Designing a nanobody against a Methylobacteriaceae thermonuclease family protein

The starting design is a 112-residue nanobody, modelled against a mostly helical surface of a thermonuclease family protein from Methylobacteriaceae.

Target: GETVPATAVPPPAPPAPIPSNAGPEVRGVPEVVDTGTLTIRGRTVRLLGVVGEGGALARQLARYLRRREVVCSGDTEMRCRLDGDDLAALIVTAGGARATEDAPPDLVEAEDQARAERAGLWQRER

Starting design: EVQLVESGGGLVQAGGSLRLSCVASGIFNFLSILAWYRQPPGNERDWVATIFAGSTNYADSVKGRFTVSRDNAKNTLYLQMNSLEPEDTATYYCWDRLDDIWGQGTLVTVSS

In silico complex, binder last:
């Protein structure tokens, strides 16, 4: 038989479908305030560990997220997922935002990668 | 509408180098996946290289010889091609995956 690609490995059983009361999750197609701040169904969602950028980067993120649903959970600051991927990590890895001083280790690593690869904010030309 | 224009192709001897450029009429999205493909004469379009936020990936046939890069300030995608071989002869296309936009291509001919 063929080798199963990593993306085809059966995922762990999904959590039960989101209950009708939804708990602490916020779900929807976001509006982008900046690269660290979204609005979902009228609720402001701040991405945990991210220093957001406005302007062109915010507009680019908005275009990327157009018609795409994210799922966020948390309190004052939230973790959001896009198609199962951590949205903050995606943004920071691509150089769209900085990690805060006290960001979780995965965002610090994402920022280090973005800096090393000269992505987005970190790009420099002679 | 956003357009992509490749340039830098031409005739070069085996062992030589060329640098291709792909300039966009709009700003590349920082989240875009950008790629180079090539179509050898009489063949299908083959993937060459991909770049996402500085992370690069290459087809086995070009690893170590080709380097993809991007410059967001100049809104340009590059392909540096070294140690060219006759089998590298093809029309080279750039592709913006996010918007599914292709350039018109630039012909590279590698003579022995």
């Amino acid at each position: 038989g063929e080798t199963v690609p990593a993306t085809a490995v059966p995922p762990p059983a999904p959590p039960a479908p989101i209950p009708s009361n939804a708990g602490p999750e916020v779900r929807g197609v976001p509006e982008v305030v900046d690269t660290g701040t979204l609005t979902i169904r009228g609720r402001t969602v701040r991405l945990l560990g991210v220093v957001g950028e406005g302007g062109a980067l915010a507009r680019q993120l908005a275009r990327y997220l157009r018609r795409r649903e994210v799922v966020c959970s948390g309190d004052t600051e939230m973790r959001c997922r896009l198609d199962g991927d951590d949205l903050a990590a995606l943004i920071v890895t691509a150089g769209g935002a900085r990690a805060t001083e006290d960001a979780p280790p995965d965002l610090v690593e994402a920022e280090d990668q973005a800096r090393a690869e000269r992505a987005g904010l970190w790009q420099r030309e002679r | 509408e956003v357009q992509l224009v490749e340039s830098g192709g031409g005739l070069v001897q085996a062992g030589g180098s060329l640098r291709l450029s792909c300039v966009a009429s709009g700003i590349f999205n920082f989240l875009s996946i950008l790629a180079w493909y090539r179509q050898p004469p009489g063949n299908e379009r083959d993937w060459v290289a991909t770049i996402f936020a500085g992370s690069t990936n290459y087809a086995d046939s070009v690893k170590g010889r080709f380097t993809v890069s991007r410059d967001n300030a100049k809104n340009t995608l590059y392909l540096q091609m070294n140690s060219l071989e006759p089998e590298d002869t093809a029309t080279y296309y750039c592709w913006d995956r996010l918007d599914d936009i292709w350039g018109q291509g630039t012909l590279v001919t590698v003579s022995s």

Every structure here is predicted, and every effect comes from comparing computed interfaces rather than from measurement. Residues are numbered sequentially along each chain, not by an antibody scheme.

The binder's CDR1 lies against a largely nonpolar patch. Its F30 rests on target L57, Q60, L61, A94 and G96, and its L31 on target L61, Y64 and A94. Binder N29 hydrogen-bonds to the backbone of target Q60, and the F30 backbone also bonds to that glutamine. In CDR2, F52 meets target L90 and A53 meets target A94. In CDR3, L98 leans on target Y64, while D99 forms a salt bridge with target R63. Framework N72 bonds through its backbone to target Q123.

Each design below is made from, and compared with, the best so far, called the parent.

1. After G54D in CDR2, the predicted affinity for the target is lower. The glycine only grazes target E117. Aspartate gains contact with target T93 but brings its negative charge close to that of E117, and the repulsion probably outweighs the added packing.

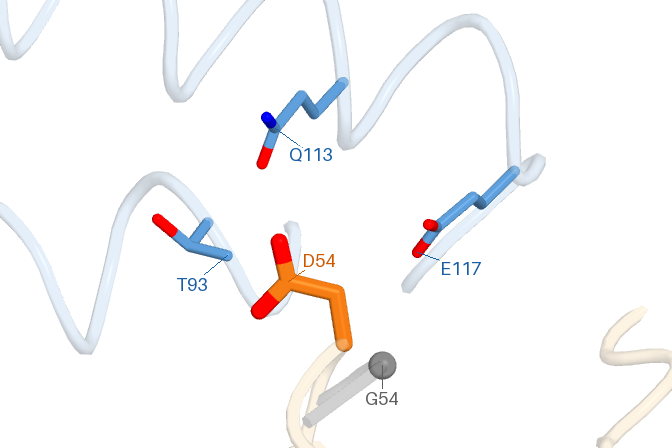
G54D beside target T93, Q113 and E117, with the old binder laid onto the new pose, the old side chain in gray, the new in orange and target residues in blue. Here and below, any dashes link polar atoms that lie close in one sampled model; the text counts only contacts that most of the models share.

2. Judged against the parent, L31F in CDR1 confers diminished predicted binding. The ring keeps leucine's partners and adds target Q60, I91 and G96. However, the pose shifts, and binder F30 loses target L61, A94 and G96 while picking up G120. The neighbouring rings appear to compete for one patch, so a gain at one position can be a loss next door.

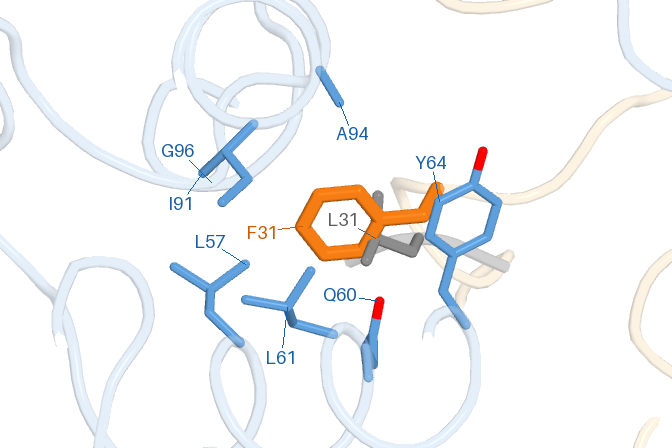
L31F among target L57, Q60, L61, Y64, I91, A94 and G96.

3. In the CDR1 mutant F30P, modelled binding is greatly diminished. Phenylalanine covered the patch around target L57, L61 and A94, and no reliable pose emerges with proline. Proline lacks both the aromatic ring and a backbone NH, and it restricts loop shape, so several causes are possible.

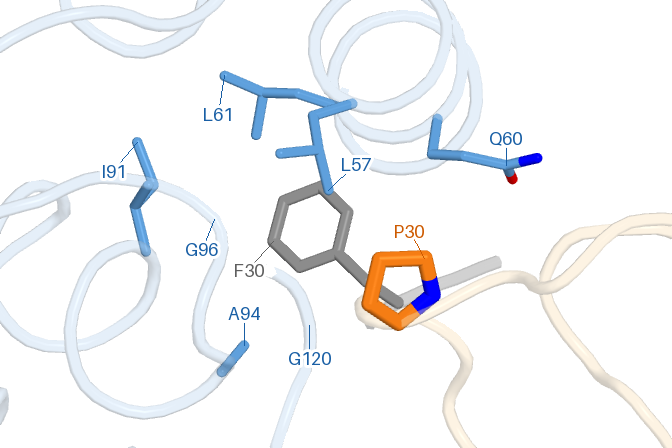
F30P with nearby target residues, including L57, Q60, L61 and A94.

4. F30G merits a look because it is predicted to impair binding severely. The binder cannot be placed with confidence. Glycine removes the side chain and loosens the loop where proline stiffens it, which suggests that lost nonpolar packing is the problem they share.

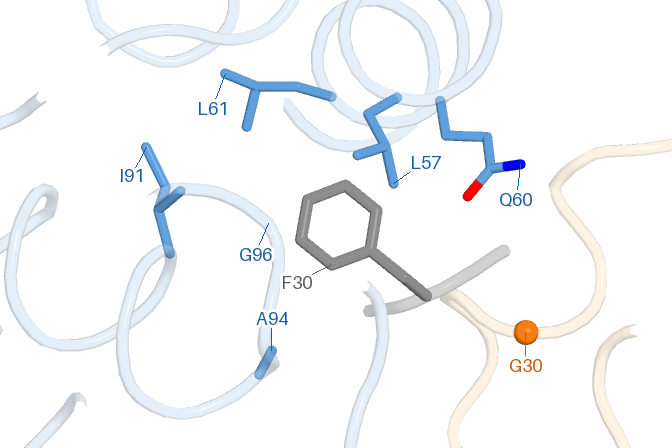
F30G laid onto the parent's pose, with target L57, Q60, L61, I91, A94 and G96.

5. Within the binder's CDR1, the N29R substitution decreases predicted affinity. Asparagine's short amide reached the backbone of target Q60, whereas the arginine design has no dependable pose. A long, positive side chain may be unable to reproduce that close hydrogen bond.

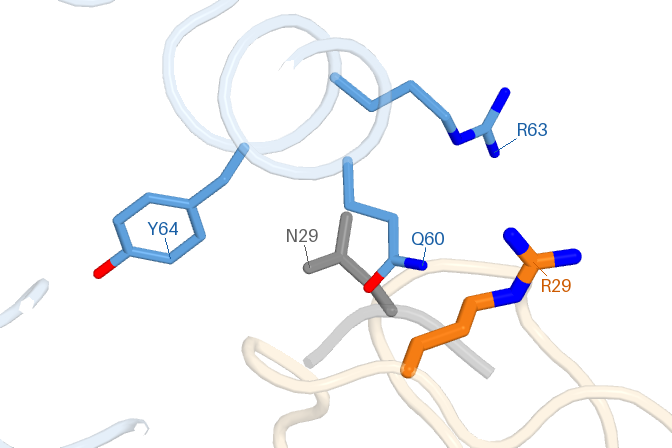
N29R with target Q60, R63 and Y64.

6. The F30Q design's engagement with the target is expected to fade sharply. Its placement is uncertain, so new contacts cannot be assigned. Glutamine offers some bulk, but its polar amide is presumably a poor replacement for a ring lying against the target's leucines.

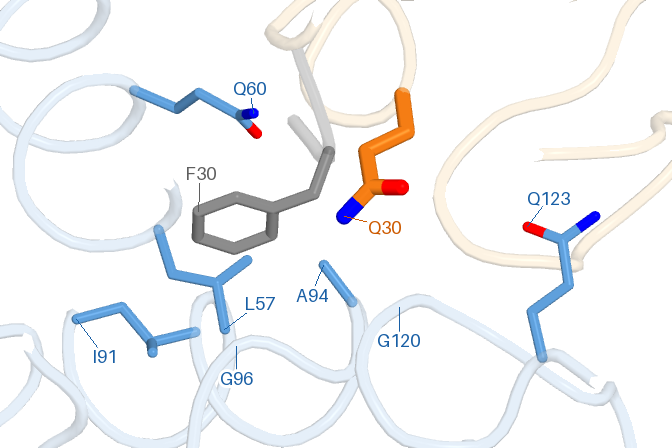
F30Q laid onto the parent's pose, with target residues including L57, Q60, I91 and A94.

7. After F28I in CDR1, the computed affinity is higher. Both side chains merely brush target Q60, so direct contact does not explain the gain. The pose shifts, bringing binder F52 onto target Y64 and easing binder A53 off target A94. The benefit may come from this reseating. F28I is carried forward in the new parent.

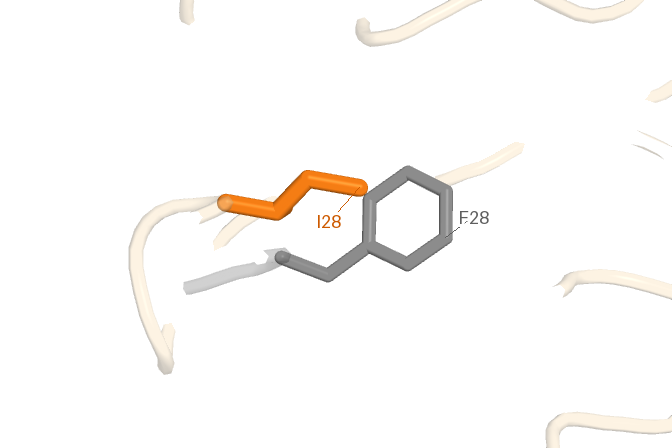
F28I with the old binder laid onto the new pose and no target residue near enough to draw.

8. Compared with this parent, L98I in CDR3 gives weaker predicted binding. Isoleucine keeps the contact with target Y64 and adds target R63, but the pose moves. Branching closer to the backbone may fit less comfortably here, even though the side chain reaches an additional partner.

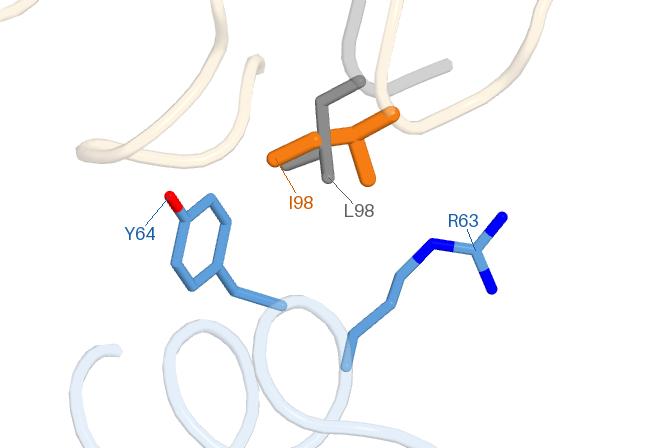
L98I beside target R63 and Y64.

9. For mutant L98R, modelled binding is much diminished. Leucine lay against the ring of target Y64, and no trustworthy pose is found with arginine. A plausible reason is that it trades a compact nonpolar contact for a positive charge near target R63.

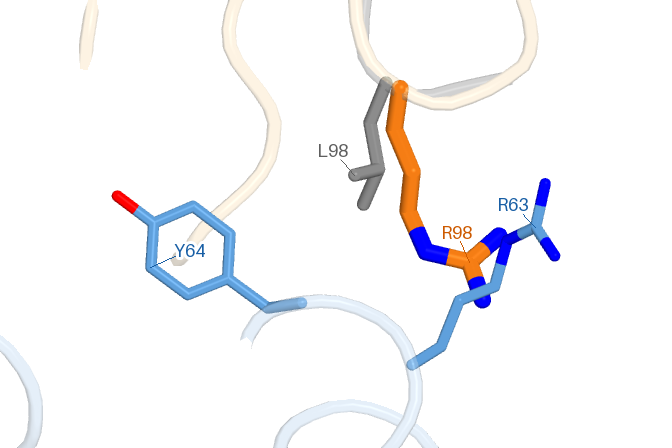
L98R laid onto the parent's pose, beside target R63 and Y64.

10. N29D deserves attention because it strongly impairs predicted binding. Aspartate still touches target Q60 and even forms a salt bridge with target R63. Yet the hydrogen bond to the Q60 backbone disappears, the pose shifts, and binder F30 loses target L61. Asparagine's side chain can donate a hydrogen bond and aspartate's cannot, so a well-placed donor seems to matter more here than a charge pair.

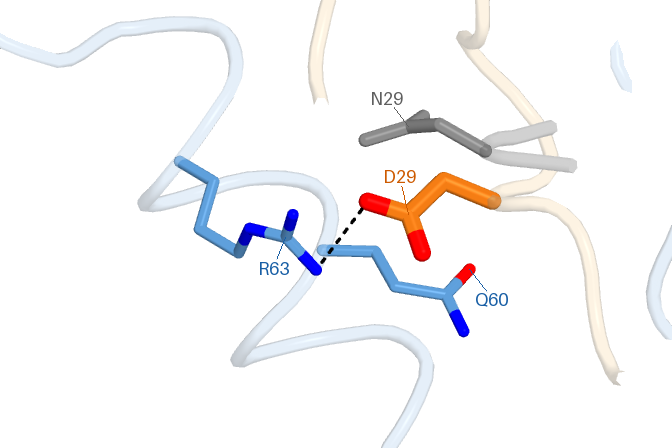
N29D with target Q60 and R63.

11. The binder's F30E substitution greatly decreases its computed affinity. The parent's ring now reaches target I91 as well as its earlier partners, while the glutamate design yields no reliable pose. Burying a carboxylate in this patch would probably strip away its water with little in return.

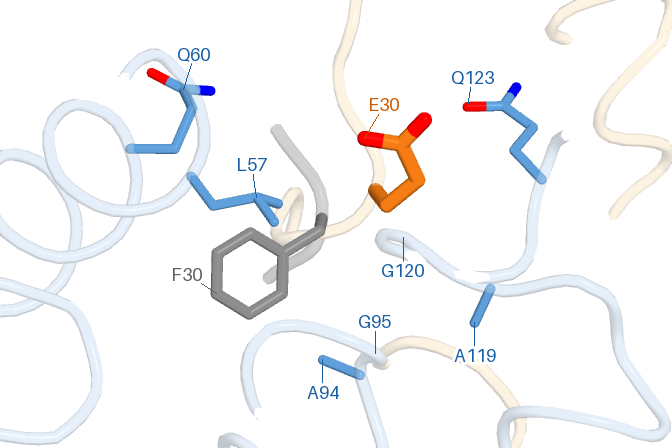
F30E with target residues including L57, Q60, A94 and Q123.

12. With A53V in CDR2, engagement with the target is expected to intensify. In the parent, alanine only skims target L90, T93, A94 and Q113. Valine settles against L90, T93 and A94, although binder L31 loses target L61. The extra methyl groups likely fill a small gap beside the target helix. This design becomes the parent, carrying F28I and A53V.

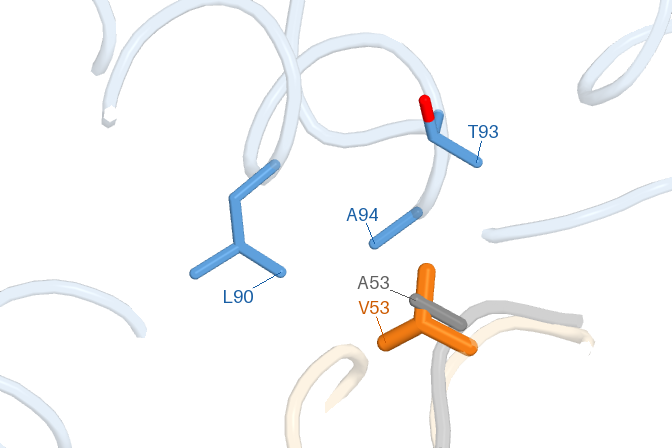
A53V against target L90, T93 and A94.

13. After I33T in CDR1, the predicted affinity is higher. Neither isoleucine nor the smaller, more polar threonine makes lasting contact with the target. Elsewhere, binder L98 gains packing against target R63, so the effect may be indirect, though the contacts do not show how it arises. I33T joins the parent.

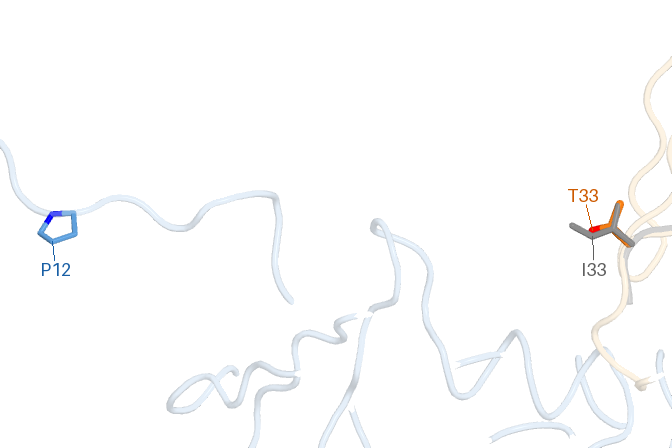
I33T with target P12.

14. Judged against the parent, F30I leaves predicted binding about the same. Isoleucine keeps target L57 and A94 and the backbone hydrogen bond to target Q60, but gives up the ring's other packing. Binder L31 regains target L61, which may compensate. A substantial nonpolar side chain thus seems sufficient in this parent, even without a ring. The parent keeps F30.

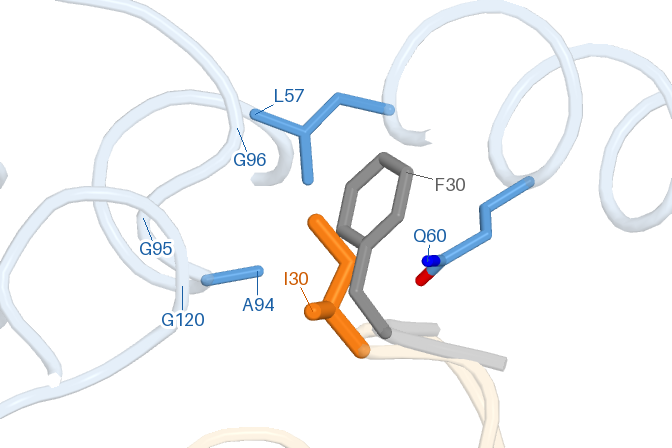
F30I with the old binder laid onto the new pose, among target L57, Q60, A94, G95, G96 and G120.

15. In the CDR1 mutant I27N, modelled binding is essentially preserved. Isoleucine scarcely reaches target Q60, and asparagine has no persistent partner. The position seems peripheral enough to accept either. The substitution is not carried forward.

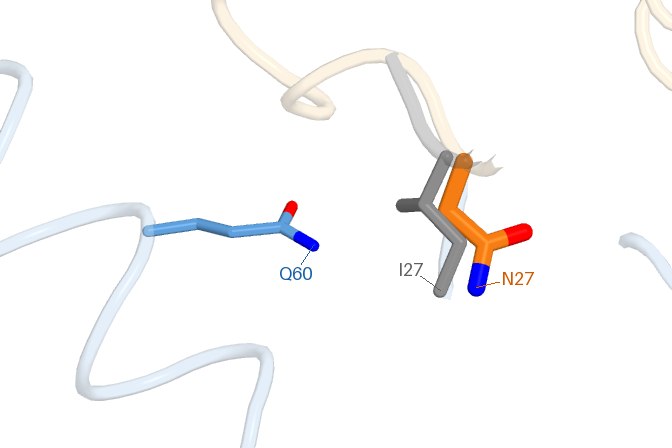
I27N with target Q60.

16. L98Y is worth examining because it is predicted to impair binding greatly. The parent's leucine lies against target R63 and Y64 and bonds to R63 through its own backbone. Tyrosine still touches R63 and bonds to that residue's backbone instead, but loses Y64. The larger ring probably cannot sit where leucine does. The parent keeps L98.

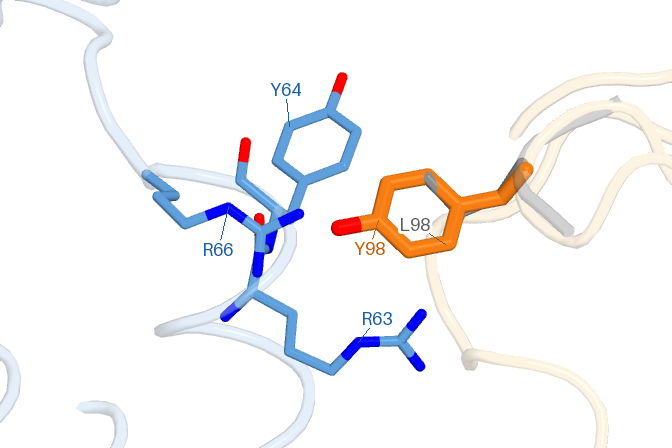
L98Y with the old binder laid onto the new pose, beside target R63, Y64 and R66.

The best design overall combines F28I, I33T and A53V. It is predicted to bind far better than the starting design, and its interface is modelled with confidence.

Final design: EVQLVESGGGLVQAGGSLRLSCVASGIINFLSTLAWYRQPPGNERDWVATIFVGSTNYADSVKGRFTVSRDNAKNTLYLQMNSLEPEDTATYYCWDRLDDIWGQGTLVTVSS

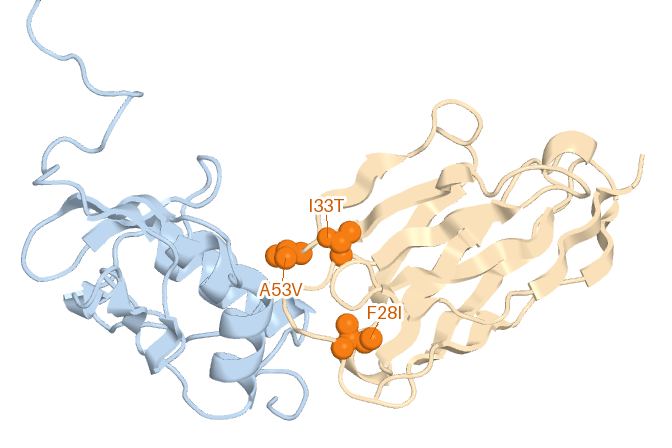
The whole final complex, with the target in pale blue, the binder in pale orange and the side chains changed by F28I, I33T and A53V as orange spheres.

For this target, the predictions favor a nonpolar core with well-placed polar contacts around it. Binder position 30 calls for a sizeable hydrophobic side chain, phenylalanine or isoleucine, against target L57 and A94. Asparagine is preferred at binder 29 for its bond to the target Q60 backbone, leucine at binder 31 and 98 against target Y64, and valine at binder 53 against target L90, T93 and A94. Binder F52 on target Y64 and L90, binder D99 paired with target R63, and binder N72 bonded to target E117 and Q123 complete the interface, though alternatives there are untested. Binder I28 and T33 are also favored, apparently indirectly.

On the binder, the predictions argue against proline, glycine or polar residues at 30, either charge at 29, and a negative charge at 54 near target E117. They also disfavor phenylalanine at 31 and isoleucine, arginine or tyrosine at 98, positions where leucine's shape appears to count as much as its hydrophobicity.